# A nanobody against an Mrr domain-containing protein

The target is a type IV restriction endonuclease Mrr domain-containing protein from unclassified Thermoplasmatales.

Target sequence: MYPFYQESELINPVSEYFKDKGYKVRYEIRIGFCRADIVAFKDEKTTAVELKLRDWKKAIVQAKNYQLGTNYVYIAIPLSRVYNFLRKAEHYIKNEGIGLLIINEKTLKVNKYINAKHSKKQIGNISFDAVNKKMFKPSKYKFL

Starting nanobody, numbered sequentially: EVQLVESGGGLVQAGGSLRLSCVASGITISDSLLAWYRQPPGNERDWVATIIEDFTKYADSVKGRFTVSRDNAKNTLYLQMNSLEPEDTATYYCWDSNNEIWGQGTLVTVSS

The two are predicted to dock like this:
Amino acid sequence: MYPFYQESELINPVSEYFKDKGYKVRYEIRIGFCRADIVAFKDEKTTAVELKLRDWKKAIVQAKNYQLGTNYVYIAIPLSRVYNFLRKAEHYIKNEGIGLLIINEKTLKVNKYINAKHSKKQIGNISFDAVNKKMFKPSKYKFL
Amino acid sequence: EVQLVESGGGLVQAGGSLRLSCVASGITISDSLLAWYRQPPGNERDWVATIIEDFTKYADSVKGRFTVSRDNAKNTLYLQMNSLEPEDTATYYCWDSNNEIWGQGTLVTVSS
């Protein structure tokens, strides 16, 4: 039985990973056709993260969309899912320049398995100031 | 400060075995993503193996011959190399993903 039942349970470990590296994080940020679960900001560097328990194909579609609006994009998955994910998706996400973060369900430590590459198809860069100026409805992660 | 120190390299005959060690300080290896790479003379570094907890993955060229493991009490990563071939001659490095640091390397020479 996995300790993670909902994708929202991945938010805090991944957020702390970026905060520990000096990033500021924001949640549920619209980029193109989708909302990225997390966007991390450090200076002018932007990184979007898609949290996923399963459905690696959907994760890839969403990640490719975020590459339009951020410098870097990661998919984050639990360690218990890493074998199946890599068997199916590793070659593809490397070729697309999408990175991979792995969350240990027991320790909550996040490790970077694949480095993201700077997006080749970026048409804009989401800004920290613009995100902070959004007049805000409550998010689905209200404790954030 | 995070440091990685490799040891155990040397000269070995083809078909022989060698165990490399990588002692870590400043990180806990039990929950870290660690890897072995090797750099043959005059070539780029090639990935050899990765370990995180019980998950391991190996380059095709070393599967069945090399085994990565760790001793958490000694904070040490190991690479057991069996059935060595001259093509395994390289400087071997351990690498820590999150800090993006390398050890200084240990030279393995496999003679025919």

All structures and effects on binding described here are computed predictions, and none has been measured.

## The surface around the target's Tyr113

The first step gives the binder aspartate in place of Thr50, leucine in place of Ile52, arginine in place of Lys57 and asparagine in place of Ser97. Under these replacements, predicted binding is better, and the variant becomes the current lead.

Asp50 and Arg57 both hydrogen-bond to the target's Tyr113, which Thr50 only grazed. Arg57 keeps the salt bridge to target Glu90, although it lies near the like-charged Lys94. Leu52 adds target Ile102 to its packing against Leu79 and Asn111, while Asn97 adds a hydrogen bond to target Asn115. Any of these gains may contribute.

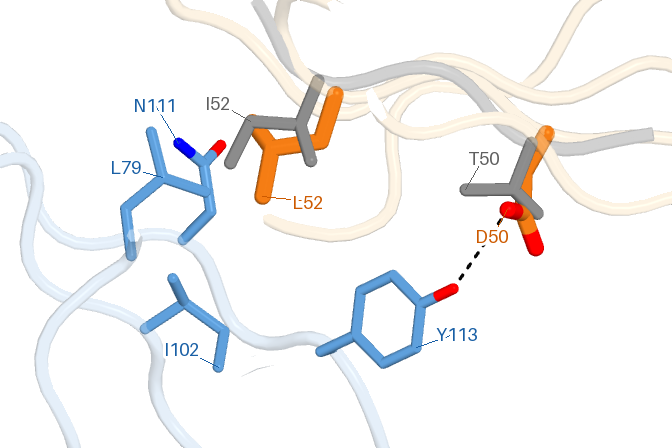
Binder Leu52 and Asp50 with target Leu79, Ile102, Asn111 and Tyr113; old side chains are gray, new ones orange and target residues blue. Only one of the repeated predictions is pictured each time, with dashes for its possible hydrogen bonds; some don't hold up in repeat predictions, and the text doesn't count them.

The next step puts aspartate in place of Ser32, glutamate in place of Leu33, isoleucine in place of Asp50 and tyrosine in place of Glu100. For this variant, predicted binding strength shrinks sharply, and the lead stands.

No reliable complex emerges. The replacements put a charge where Leu33 packed against target Asn111 and Tyr113, and remove the groups that bonded to target Tyr113 and Lys112. Their individual costs cannot be separated.

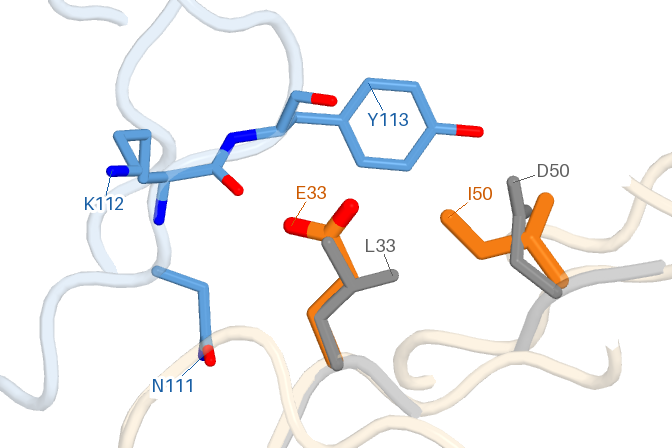
Binder Glu33 and Ile50, overlaid on the earlier pose, with target Asn111, Lys112 and Tyr113.

If the binder takes valine in place of Glu53 and tyrosine in place of Asn97, its complex is predicted to form more readily. Both replacements are carried forward.

Tyr97 trades hydrogen bonds to the target's Lys112 backbone and Asn115 for packing on Tyr113. Val53 stays against target Leu79, plausibly a better neighbour for a hydrocarbon than for a carboxylate. Glu53's hydrogen bond to target Asn104 goes, but binder Asp31 picks up that partner while losing its salt bridge to target Lys109.

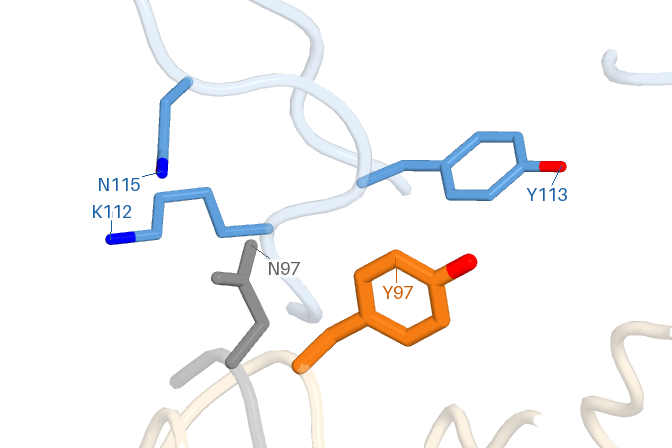
Tyrosine in place of binder Asn97, with target Lys112, Tyr113 and Asn115.

## The strand through the target's Asn111

Given tyrosine in place of binder Leu33, the variant is expected to fall far short of the current lead in binding, and it is dropped.

Leu33 packs on target Asn111 and Tyr113 while its backbone hydrogen-bonds to Asn111. With tyrosine, the binder finds no convincing placement, which suggests that the larger, rigid ring cannot fit so close to the strand.

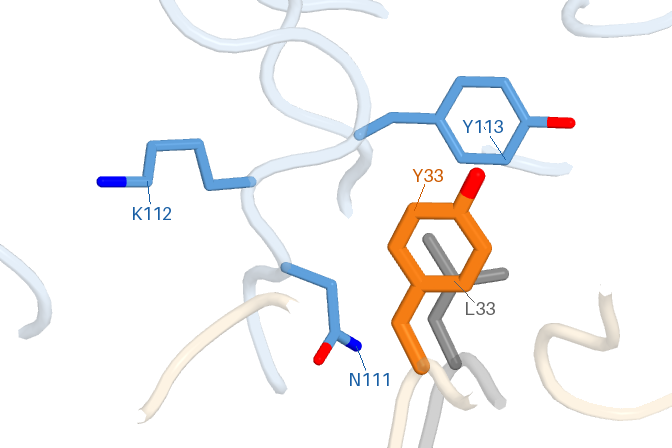
Tyrosine in place of binder Leu33, with target Asn111, Lys112 and Tyr113.

If tyrosine in place of Leu33 is combined with glutamate in place of Asn98, the current lead is predicted to remain much the better binder.

Again the pose is uncertain. Binder Asn98 had hydrogen-bonded to target Asn111 and the backbone of Val110 and Lys112, but Tyr33 is damaging enough alone that this step says little about glutamate.

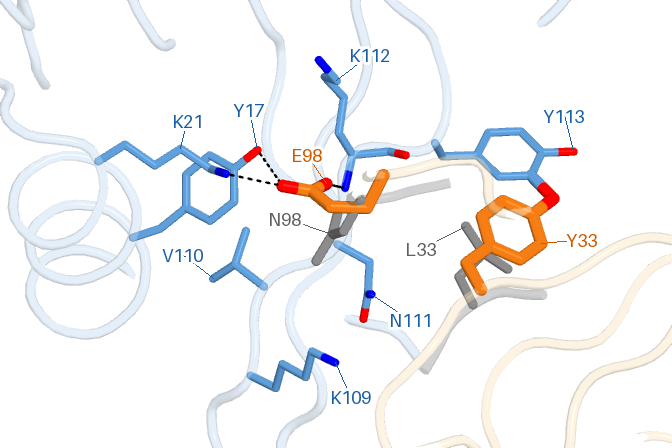
Binder Glu98 and Tyr33, with target Tyr17, Lys21 and the stretch from Lys109 to Tyr113.

For tyrosine in place of binder Ser32 with aspartate in place of Leu52, the forecast is that binding is steeply down. The lead is unchanged.

Ser32 had hydrogen-bonded to target Lys109, and Leu52 had packed against target Leu79, Ile102 and Asn111. The variant has no dependable pose. Burying a carboxylate among nonpolar groups is a likely cost, though the bulk of Tyr32 may also matter.

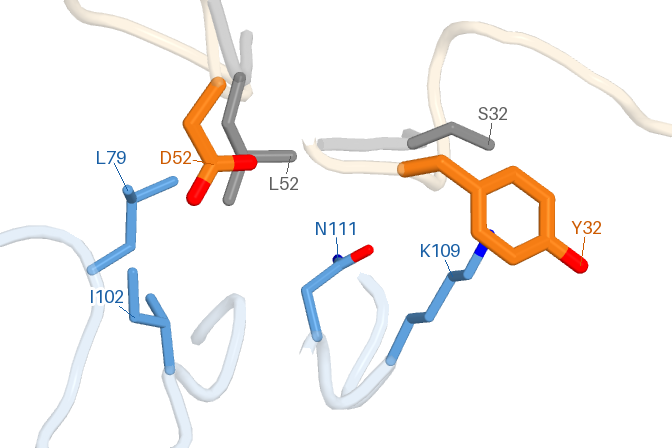
Binder Asp52 and Tyr32, overlaid on the earlier pose, with target Leu79, Ile102, Lys109 and Asn111.

With only glutamate in place of binder Asn98, predicted binding is essentially unaffected, so the lead keeps asparagine.

Glu98 retains a hydrogen bond to the target's Lys112 backbone and gives up Val110 and Asn111. Its longer side chain instead packs on and hydrogen-bonds to target Tyr17, and forms a salt bridge with Lys21. The exchange appears even, which points to Tyr33 as the cause of the earlier pair's decline.

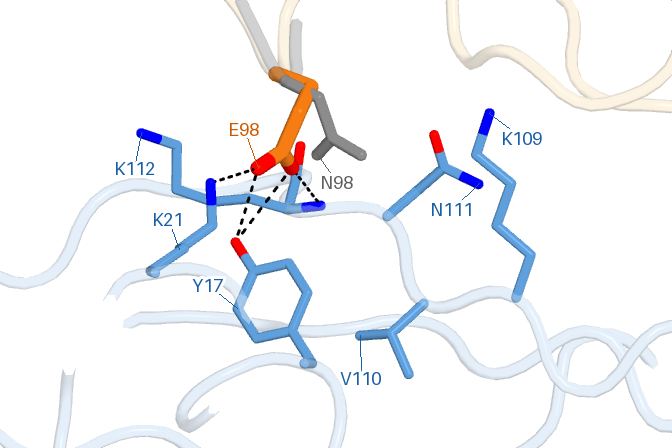
Glutamate in place of binder Asn98, with target Tyr17, Lys21 and Lys109 to Lys112.

## The Thr107 loop and the flanking helices

For the variant with histidine in place of Asp31 and methionine in place of Thr56, predicted binding weakens greatly, and neither replacement is kept.

Binder Asp31 had hydrogen-bonded to target Asn104 and Thr107 and, through its backbone, to Lys109 and Asn111. The binder now docks differently, and His31 makes no lasting contact. Position 56 has no stable partner before or after, so loss of the Asp31 network is the likelier explanation.

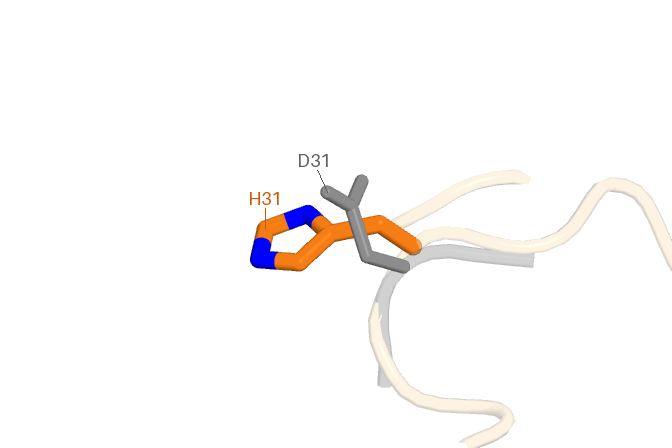
Histidine in place of binder Asp31, with the old binder overlaid on the new pose and no target residue near enough to draw.

If the binder receives asparagine in place of Tyr97 and aspartate in place of Asn98, its complex is expected to form far less readily. The lead stays.

Asn97 bonds to the target's Lys112 backbone but gives up packing on Tyr113. Asp98 forms a salt bridge to target Lys109 and keeps a bond to Asn111, yet loses the backbone bonds to Val110 and Lys112. Binder Asp31 also pairs with Lys109, releasing target Asn104 and Thr107. The new charge pairs apparently do not repay these losses.

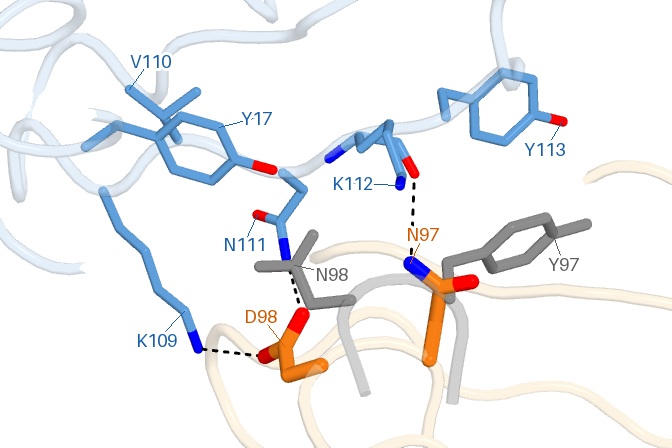
Binder Asp98 and Asn97, with target Tyr17 and Lys109 to Tyr113.

Given phenylalanine in place of Leu52 and arginine in place of Asn98, the variant is expected to bind far less well than the current lead, and it is set aside.

The binder shifts to another pose. Phe52 leaves target Leu79, Ile102 and Asn111 for Val82 and Tyr83, while Arg98 leaves its strand contacts for target Leu79 and Asn104. Added bulk, or positive charge near the target's lysines, could disfavor the original arrangement.

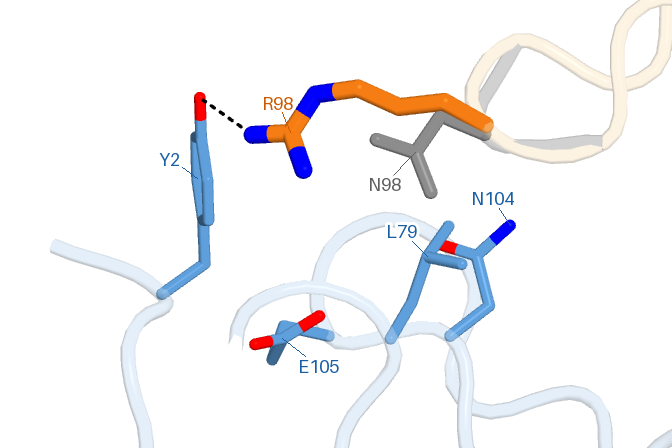
Arginine in place of binder Asn98, with the old binder overlaid on the new pose, beside target Tyr2, Leu79, Asn104 and Glu105.

If a step installs serine in place of Asp31, asparagine in place of Leu33, leucine in place of Phe55 and asparagine in place of Tyr97, the current lead is predicted to remain the stronger binder by a wide margin.

Both asparagines hydrogen-bond to the target's Lys112 backbone, but Asn97 lacks the tyrosine's packing on Tyr113, and Ser31 misses target Asn104 and Thr107. Leu55 keeps target Val82 and Tyr113 without reaching Tyr83 and Leu86, as phenylalanine did. Reduced coverage of the helix may be part of the cost.

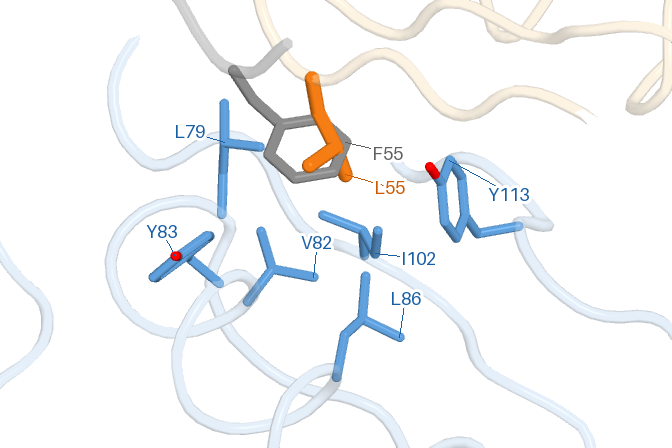
Leucine in place of binder Phe55, with target Leu79, Val82, Tyr83, Leu86, Ile102 and Tyr113.

With glycine in place of Asp31, aspartate in place of Phe55, glutamine in place of Arg57 and arginine in place of Glu100, the prediction is that binding is sharply down. None is retained.

The complex cannot be placed with confidence. The binder loses the Asp31 side chain and the charge that paired with target Glu90, offers a carboxylate to the nonpolar face of the helix, and reverses the charge facing target Lys112. Each is a plausible liability.

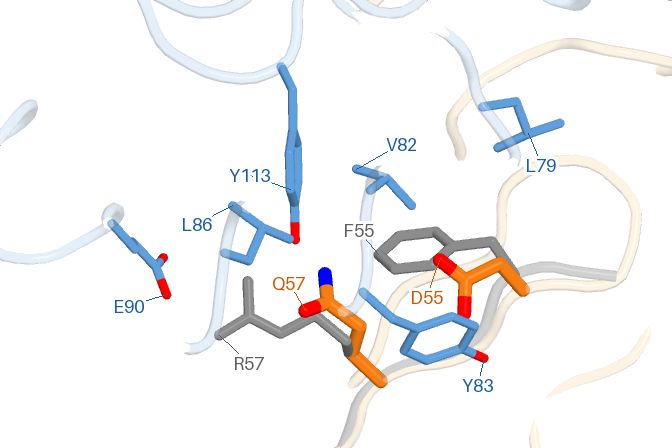
Binder Asp55 and Gln57, overlaid on the earlier pose, with target Leu79, Val82, Tyr83, Leu86, Glu90 and Tyr113.

## Packing on the target's Leu79 and Tyr113

Under isoleucine in place of binder Val53, predicted binding is better, and this variant becomes the current lead.

Both residues pack on target Leu79, but the extra carbon seems to resettle the interface. Binder Leu33 now reaches target Ile102, Leu52 meets Tyr113, and Asp54 rests on Leu79. Hydrogen bonds from binder Ser32, Asp50 and the Leu33 backbone are lost, suggesting that the new packing outweighs them.

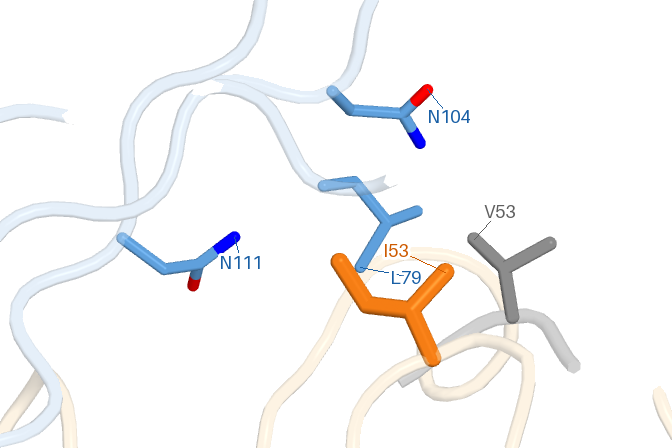
Isoleucine in place of binder Val53, with target Leu79, Asn104 and Asn111.

For the variant with asparagine in place of Arg57 and histidine in place of Tyr97, expected binding strength drops steeply, and the lead holds.

No credible pose is found. Asparagine is uncharged and probably too short to bridge target Glu90 and Tyr113 as arginine does, while histidine offers Tyr113 a smaller, more polar ring. Either could be responsible.

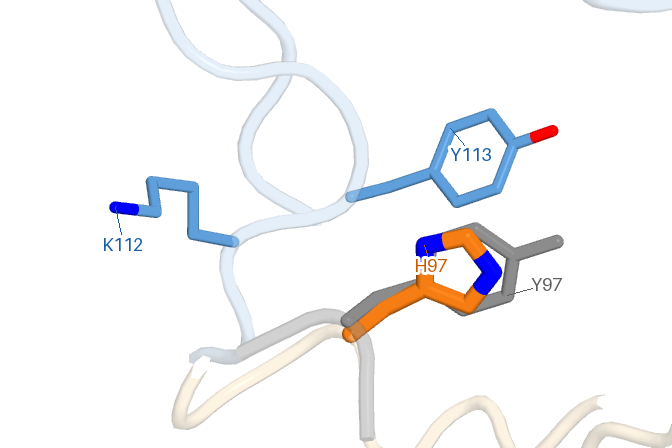
Histidine in place of binder Tyr97, overlaid on the earlier pose, with target Lys112 and Tyr113.

If the binder takes leucine in place of Asp31, isoleucine in place of Ser32, tyrosine in place of Leu52 and valine in place of Tyr97, its complex is predicted to form much less readily. The variant is discarded.

Its placement is unresolved. Ser32 was only brushing the target, but Leu31 cannot supply side-chain hydrogen bonds to target Asn104 and Thr107, and both Leu52 and Tyr97 had packed on target Tyr113. Simply adding nonpolar surface does not seem to suit this site.

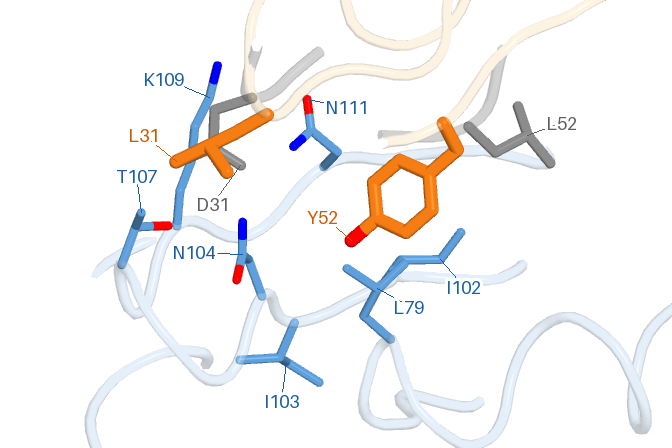
Binder Leu31 and Tyr52, overlaid on the earlier pose, with target Leu79, Ile102 to Asn104, Thr107, Lys109 and Asn111.

Given asparagine in place of binder Tyr97 alone, the variant is expected to fall far short of the current lead in binding, so tyrosine stays.

Asn97 regains the hydrogen bond to the target's Lys112 backbone, and binder Ser32 and Leu33 recover theirs. However, the ring's packing on target Tyr113 disappears, and binder Asp31 loses contacts with target Asn104, Thr107 and Lys109. This isolates the value of Tyr97, which may steady the whole pose.

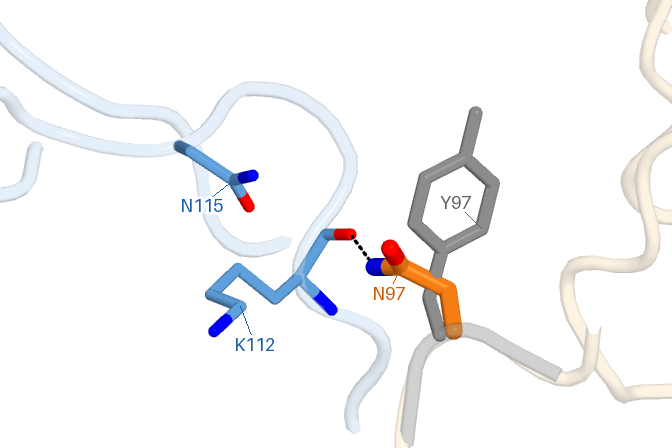
Asparagine in place of binder Tyr97, with the old binder overlaid on the new pose, beside target Lys112 and Asn115.

## The interface as a whole

The best design carries Asp50, Leu52, Ile53, Arg57 and Tyr97. Its interface is modelled with confidence, and it is predicted to bind far better than the starting nanobody.

Final sequence: EVQLVESGGGLVQAGGSLRLSCVASGITISDSLLAWYRQPPGNERDWVADILIDFTRYADSVKGRFTVSRDNAKNTLYLQMNSLEPEDTATYYCWDYNNEIWGQGTLVTVSS

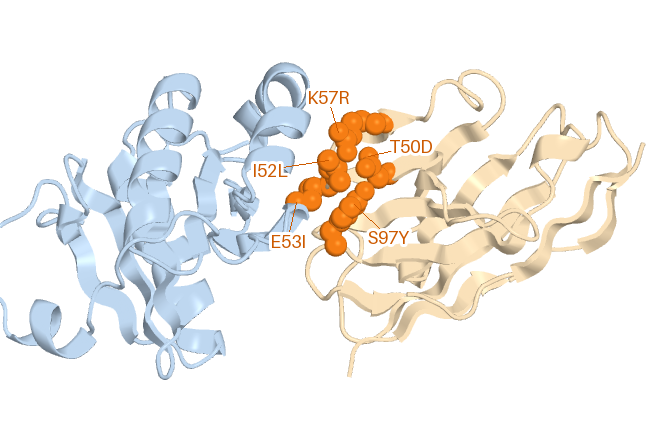
The final complex, with the target pale blue, the binder pale orange and side chains that differ from the start as orange spheres.

The predictions favor a nonpolar core with polar anchors. Single replacements give the firmest evidence: binder position 33 prefers leucine to tyrosine beside target Asn111, position 53 prefers isoleucine to valine on target Leu79, and position 97 prefers tyrosine to asparagine on target Tyr113. Position 98 accepts asparagine or glutamate, each bonding to the target's Lys112 backbone.

Combined replacements suggest keeping binder Asp31 for target Asn104 and Thr107, Leu52 in the core, and aromatic Phe55 against target Val82 and Tyr83. They also support Arg57 opposite target Glu90 and Glu100 opposite target Lys112. The features to avoid appear to be bulky rings at binder positions 33 and 52, carboxylates at 33, 52 and 55, positive charge facing the target's lysines, and hydrogen bonds gained at the expense of packing.